Design review of an antibody Fv against an Enterobacterales prophage protein

The binder covered a largely helical surface of an Enterobacterales prophage protein, where a hydrophobic patch of methionine, leucine, valine, isoleucine and phenylalanine lay among charged side chains. All structures and binding outcomes here were computed predictions, not measurements.

Target sequence: MDKLTPCEVADVLFNLSRMLEVAQMLICDPEGEDIGYELLGFAQQRAAKAANNIEGVNYARTAA

Starting design: VH: DVQLQESGPGLVKPSQSLSLTCSVTGYSDDILVAWSWIRQFPGNKLEWMGYIFGRRWKLFNPSLKSRFSITRDTSKNQFFLKLNSVTTEDTATYYCTRMDLEFMAIVFWGQGTSVTVSS VL: DIQLTQTTSSLSASLGDRVTISCRASQDAGRSLNWYQQKPDGTVKLLIYYTSRLHSGVPSRFTASGSGRDYSLAISNLEQEDIATYFCQQVQKLLLTFGGGTKLEIK

Modelled complex:
């Protein structure tokens, strides 16, 4: 996976913020609870993947 | 590639119900999308009507309240609009659309279908 | 709720010109401001998402910017295919609000 530029990181963070808002709406409704938790899980994975791929930061960060 | 196509009657009498179908091709089921209806009134004003997310979760424009319903048949790759008790103010071009959460934007629009409500 | 105003309802320009279409939000719309192109035949395409990001396949002569309440779409080197109506749109908790549209005509 290619490293993310600062502008791309900002876009990912913004998108994650909006997805989490949607997940909250879904989880608070019995009809949307299951897909809301799926979306929350997806957002968690995207955040973790992005954090490991930020341009100019070592993969482990502790090695830097 | 994803394509959406509206179908249904072009003319409906006042007080009746409007029913429209959106047929989707090139789609794979994904939790990152919401299916919706958007209508355009004479004079170009666009109004979002509602979403269906997944199989059952729905969100409606408050202005439509109990008149509008949206349902989905994933086995036929279709979703549906029903609008009850129509008036001449419901005359519009109706678009079926797909909202992509990765963009927080409507990425795919159907071609639109003109519906006239008149006696 | 956020209202979007496109004060210019119609705009006339010549081929090769640069035009700017404005969109003003009633309150801070943040980065959730999108732009759509509606051709005369009624077909609609996404042009810009996240205020300034060009959607795939959109020519680079389209650019957009803005923050807070003031947003704009610019089209440089106008071509005949740019005859269309342009809508800004924002999303707040999945609720979509559209501007009134700006019709672009080329003389």

Numbering is sequential along each chain. Binder residues are marked heavy or light, and each trial was compared with the parent sequence, the best design up to that point.

In trial 1, heavy p.Phe53Val with light p.Lys93Leu was a large step backward in predicted binding. Heavy Phe53 had rested against target Leu26 and Ile35, and light Lys93 against target Glu21 and Met25. Valine may have been too short for that hydrophobic surface, but the variant could not be placed reliably.

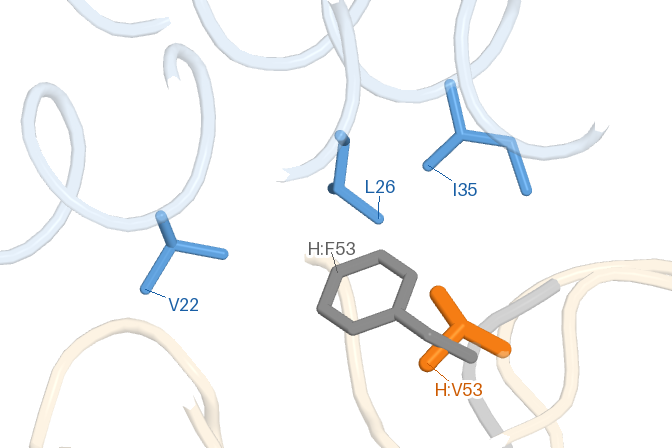
Heavy p.Phe53Val beside target Val22, Leu26 and Ile35, with the old side chain gray, the new one orange and target residues blue. Each close-up shows one of several predicted models, with close polar atoms joined by dashes; the discussion ignores those that don't recur across predictions.

When trial 2 introduced heavy p.Arg56Gly, light p.Lys93Asn and light p.Leu95Pro, predicted binding declined sharply. No dependable complex emerged. Glycine could not keep the salt bridge from heavy Arg56 to target Glu31, and although light Leu95 had made no steady contact, proline may have distorted its loop.

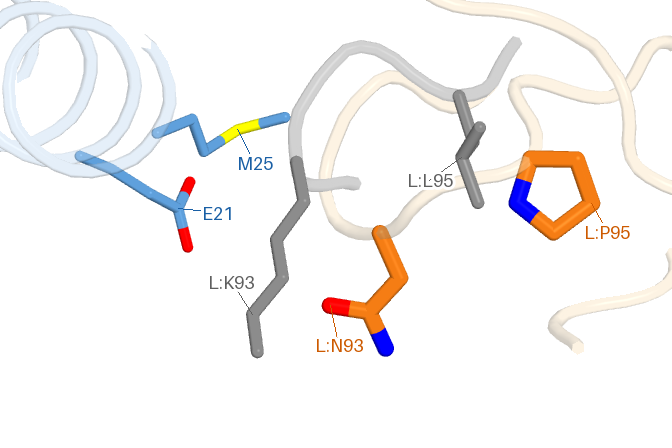
Light p.Lys93Asn and p.Leu95Pro, laid onto the earlier pose near target Glu21 and Met25.

Adding heavy p.Phe53Ile, heavy p.Leu101Tyr and light p.Arg53Leu in trial 3 was expected to weaken binding greatly. Heavy Leu101 had touched target Leu39, and light Arg53 had paired with target Asp11. Crowding by tyrosine and the loss of that charge were plausible causes, though the new geometry was uncertain.

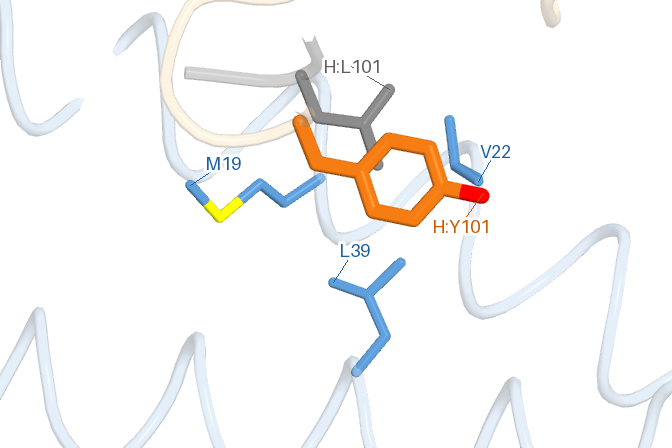
Heavy p.Leu101Tyr with target Met19, Val22 and Leu39.

In trial 4, heavy p.Asp29Asn with heavy p.Arg55Lys was a step backward in modelled binding. Neither position held a steady target contact before or after, so the contacts did not explain the result.

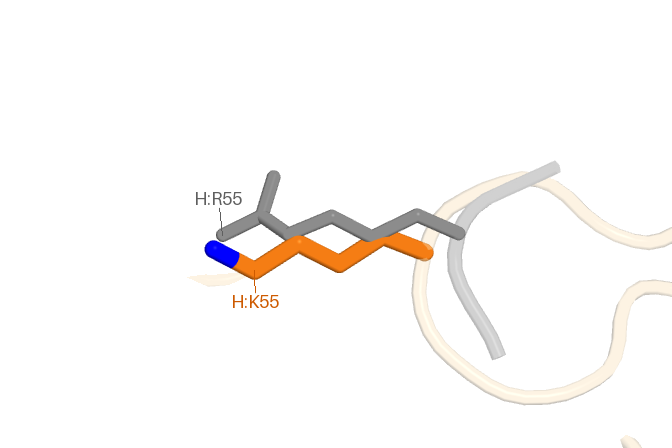
Heavy p.Arg55Lys, with no target residue close enough to draw.

When heavy p.Glu102Asp and p.Phe103Leu were introduced in trial 5, predicted binding fell steeply. Heavy Glu102 had formed a salt bridge to target Arg46 and a backbone hydrogen bond to target Asn15, which heavy Phe103 only grazed. The shorter aspartate may not have reached the arginine, but no trustworthy structure was available to check.

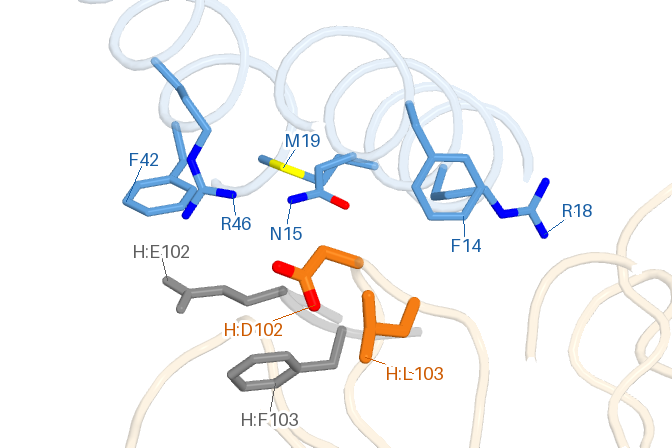
Heavy p.Glu102Asp and p.Phe103Leu near target Phe14, Asn15, Met19 and Arg46.

Adding heavy p.Arg56Lys, light p.Ser32Glu and light p.Lys93Ile in trial 6 was predicted to weaken binding. Light Glu32 gained a salt bridge to target Arg18. However, heavy Lys56 lacked the bridge to target Glu31, light Ile93 kept target Met25 but lost Glu21, and heavy-chain packing on target Met19 and Arg46 thinned. The losses apparently outweighed the gain.

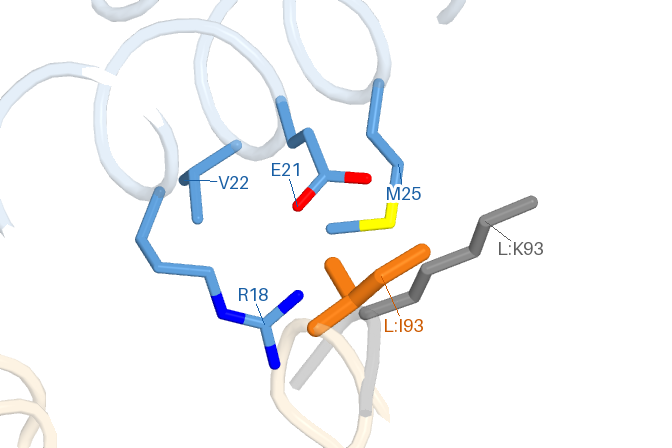
Light p.Lys93Ile with target Arg18, Glu21, Val22 and Met25.

In trial 7, heavy p.Leu32Trp, heavy p.Trp57Ile and light p.Tyr50Val were a major setback for computed binding. Heavy Trp57 had spread over the region around target Asp29 and hydrogen-bonded to it, while light Tyr50 had bonded to target Asn15. The smaller aliphatic replacements could make neither bond, perhaps one reason no convincing pose appeared.

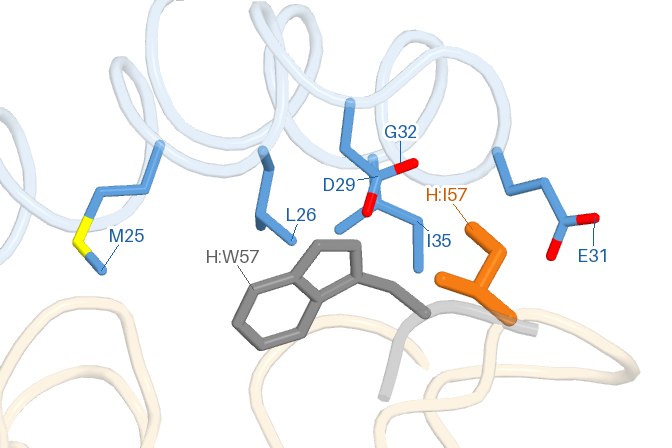
Heavy p.Trp57Ile near target Met25, Leu26, Asp29 and Glu31.

When trial 8 introduced heavy p.Phe53Leu, p.Leu59Lys and p.Met104Ile, predicted binding improved, and all three entered the parent sequence. Heavy Leu53 retained target Leu26 and Ile35, heavy Lys59 made no steady contact, and heavy Ile104 kept target Arg18 while trading Met19 for Val22. The pose shifted, bringing heavy Trp57 onto target Ile35 and heavy Leu101 onto target Val22, at the cost of their hydrogen bonds to target Asp29 and Asn15. A better hydrophobic fit may have compensated.

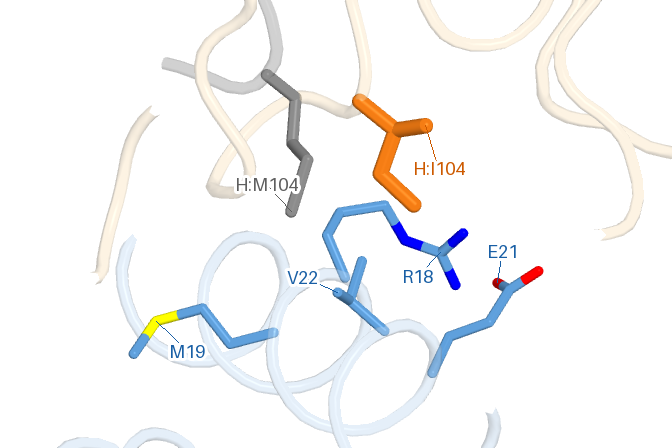
Heavy p.Met104Ile with target Arg18, Met19, Glu21 and Val22.

Adding heavy p.Leu53Val and p.Glu102Trp in trial 9 was expected to make binding much weaker. The binder's placement was unresolved. Valine offered less reach toward target Leu26 and Ile35, and tryptophan put a bulky neutral ring where an acid had met target Arg46. Either could have been responsible.

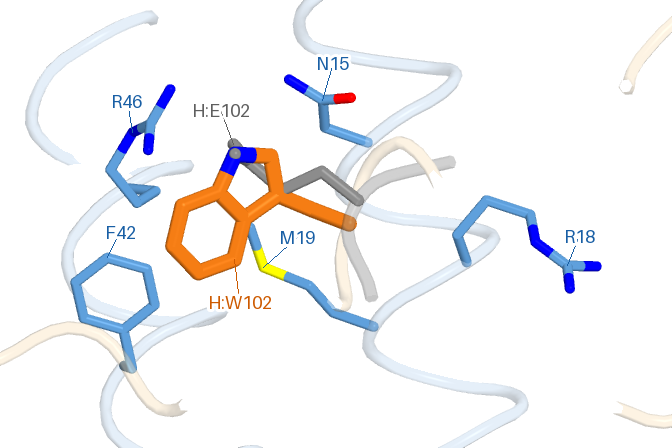
Heavy p.Glu102Trp near target Asn15, Met19, Phe42 and Arg46.

In trial 10, heavy p.Leu101Ile with light p.Ser32Asn was an improvement in predicted binding, and both mutations were carried forward. Heavy Ile101 packed against target Met19 as well as Val22. Light Ser32 had only brushed target Arg18, whereas the longer asparagine, both a donor and an acceptor, hydrogen-bonded to target Arg18 and Glu21. These gains seemed to outweigh losses elsewhere, including a salt bridge from heavy Arg56 to target Asp34.

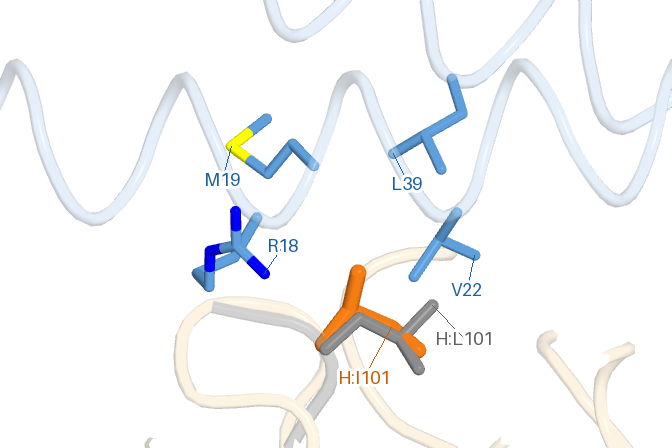
Heavy p.Leu101Ile with target Arg18, Met19, Val22 and Leu39.

When heavy p.Glu102Gln and light p.Leu94Ile were introduced in trial 11, modelled binding declined. Light Ile94 preserved contact with target Met25 and Leu26. Heavy Gln102 reduced the salt bridge with target Arg46 to a hydrogen bond and lost the backbone bond to target Asn15, suggesting that charge mattered here as well as shape.

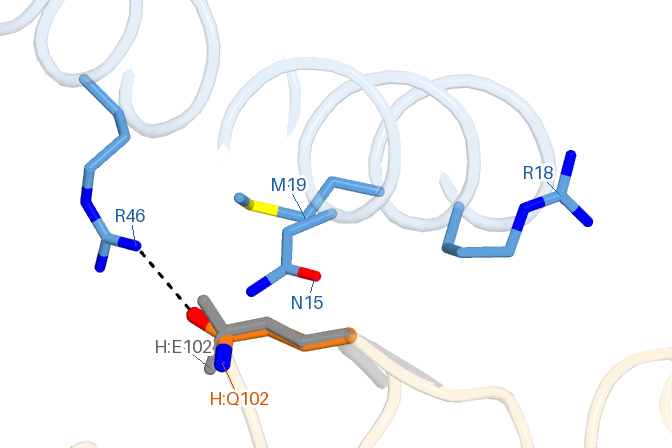
Heavy p.Glu102Gln with target Asn15, Arg18, Met19 and Arg46.

Adding heavy p.Leu32Trp and light p.Leu94Lys in trial 12 was predicted to loosen binding. Heavy Trp32 left target Met19 for Ile35, Glu38, Leu39 and Phe42, while heavy Ile31 lost target Ile35, Glu38 and Leu39, so the ring appeared to displace its neighbor. Light Lys94 exchanged packing on target Leu26 for a salt bridge to target Asp29.

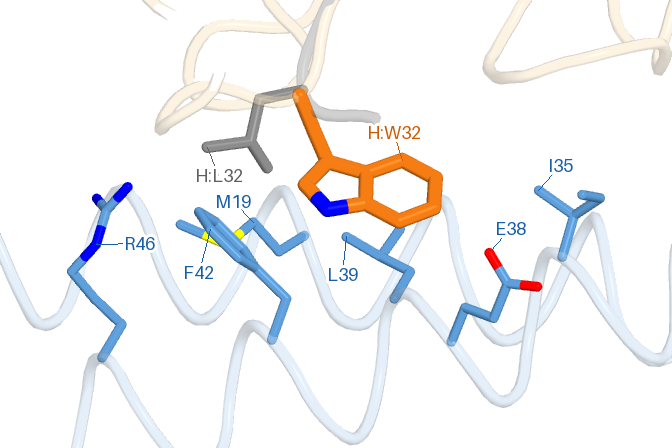
Heavy p.Leu32Trp near target Met19, Ile35, Glu38, Leu39 and Phe42.

In trial 13, heavy p.Glu102Ser, heavy p.Ile104Leu and light p.Asn32Ser were a long step backward in predicted binding. Heavy Ser102 had no bridge to target Arg46, heavy Leu104 held only target Val22, and light Ser32 gave up the hydrogen bonds to target Arg18 and Glu21. Releasing these charged residues together probably explained the drop.

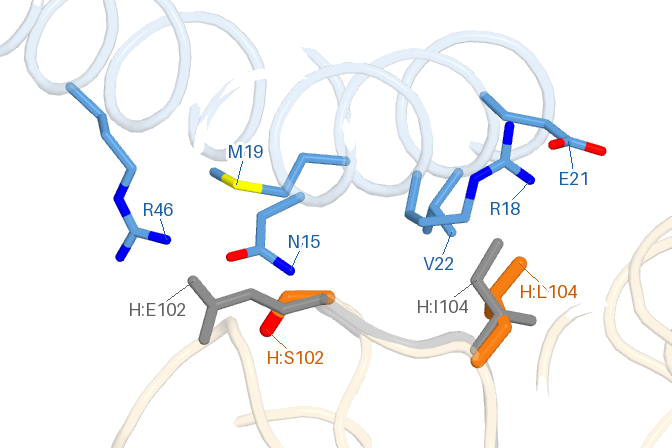
Heavy p.Glu102Ser and p.Ile104Leu near target Asn15, Arg18, Glu21, Val22 and Arg46.

When trial 14 introduced heavy p.Leu32Phe, heavy p.Ile101Ser and light p.Arg53Lys, computed binding declined greatly. Heavy Phe32 took over target Glu38 and Leu39 from heavy Ile31, and the small, polar heavy Ser101 scarcely reached target Met19 and Val22. A new salt bridge from light Lys53 to target Asp11 apparently could not repay the lost packing.

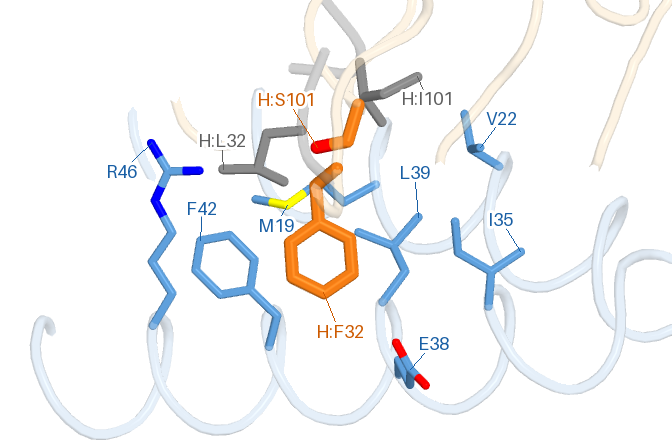
Heavy p.Leu32Phe and p.Ile101Ser near target Met19, Val22, Glu38, Leu39 and Phe42.

Adding heavy p.Leu53Ile and p.Phe103Tyr in trial 15 was expected to leave binding about the same, and neither was kept. Heavy Ile53 lost target Leu26 and only skimmed Ile35, while heavy Tyr103 remained peripheral. Adjustments elsewhere, including a restored hydrogen bond from heavy Trp57 to target Asp29, may have balanced the thinner packing.

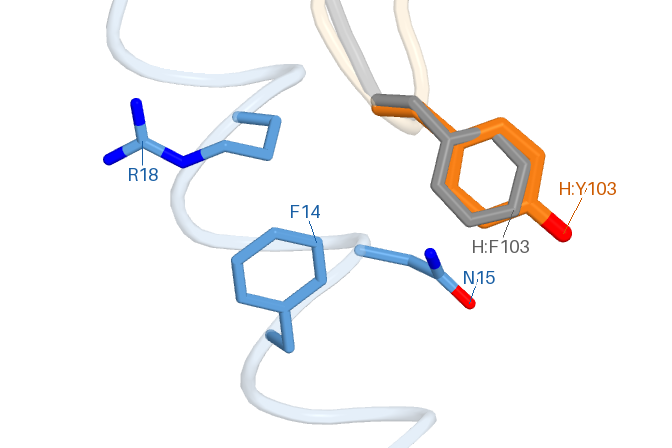
Heavy p.Phe103Tyr with target Phe14, Asn15 and Arg18.

In trial 16, heavy p.Asp29Asn, p.Trp57Tyr and p.Met99Leu were an improvement in predicted binding and joined the parent sequence. Heavy Tyr57 kept a ring against target Leu26 and Gly32, let go of Ile35, and hydrogen-bonded to target Asp29 instead of the Glu31 backbone. Heavy Arg56 regained its bridge to target Asp34. Heavy Asn29 merely grazed target Phe42 and heavy Leu99 made no steady contact, but no mutation could be credited alone.

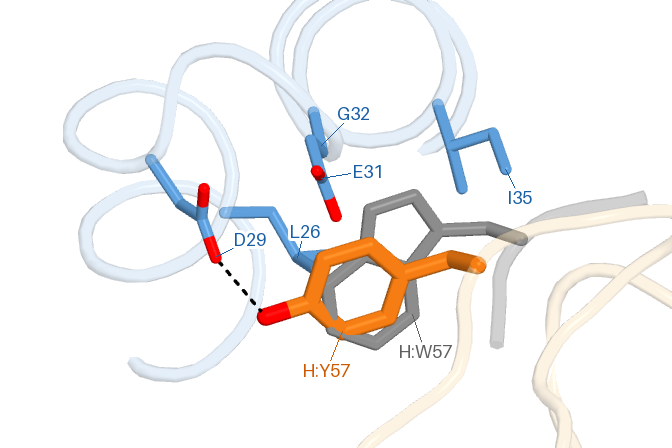
Heavy p.Trp57Tyr with target Leu26, Asp29, Glu31, Gly32 and Ile35.

When trial 17 introduced heavy p.Tyr57Lys, light p.Tyr50Asp and light p.Arg53Trp, predicted binding dropped sharply. In a shifted pose, heavy Lys57 paired with target Asp34 and light Asp50 with target Arg18. However, heavy position 57 left target Leu26 and Asp29, both light positions left target Phe14, and heavy Ile31 lost its packing. Salt bridges appeared to be a poor substitute for that coverage.

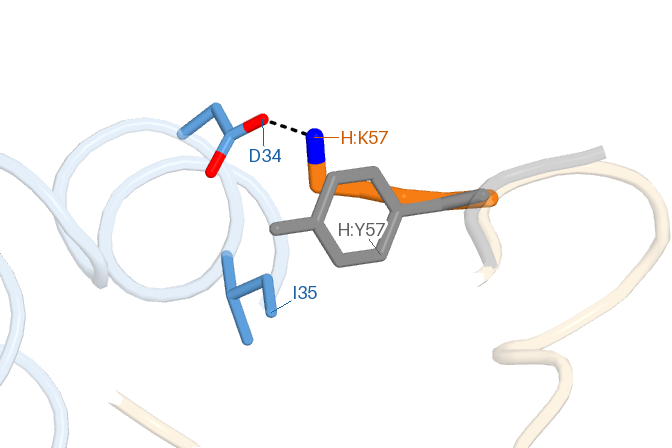
Heavy p.Tyr57Lys near target Asp34 and Ile35, with the old binder laid onto the new pose.

The best design came from trial 16 and included the mutations of trials 8 and 10. It was predicted to bind far better than the starting design, with a confidently modelled interface.

Final design: VH: DVQLQESGPGLVKPSQSLSLTCSVTGYSNDILVAWSWIRQFPGNKLEWMGYILGRRYKKFNPSLKSRFSITRDTSKNQFFLKLNSVTTEDTATYYCTRLDIEFIAIVFWGQGTSVTVSS VL: DIQLTQTTSSLSASLGDRVTISCRASQDAGRNLNWYQQKPDGTVKLLIYYTSRLHSGVPSRFTASGSGRDYSLAISNLEQEDIATYFCQQVQKLLLTFGGGTKLEIK

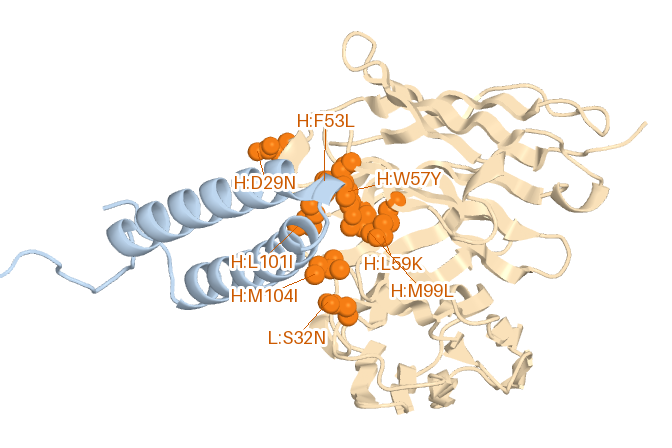
The whole final complex, with the target pale blue, the binder pale orange and side chains that differ from the start as orange spheres.

Every trial combined mutations, so preferences at single positions remained inferences. The predictions favored medium-sized aliphatic side chains over the hydrophobic patch: heavy Ile101 and Ile104 around target Val22, heavy Leu53 on target Leu26 and Ile35, light Leu94 on target Met25 and Leu26, and heavy Ile31 and Leu32 around target Phe42. At the edges they favored heavy Glu102 facing target Arg46, heavy Arg56 facing target Asp34, and light Asn32 bonding to target Arg18 and Glu21, with tyrosines at heavy 57 beside target Asp29 and at light 50 on target Phe14. They disfavored variants that replaced heavy Glu102, put an aromatic ring at heavy 32, shrank heavy 53 to valine or heavy 101 to serine, or gained salt bridges at the expense of packing.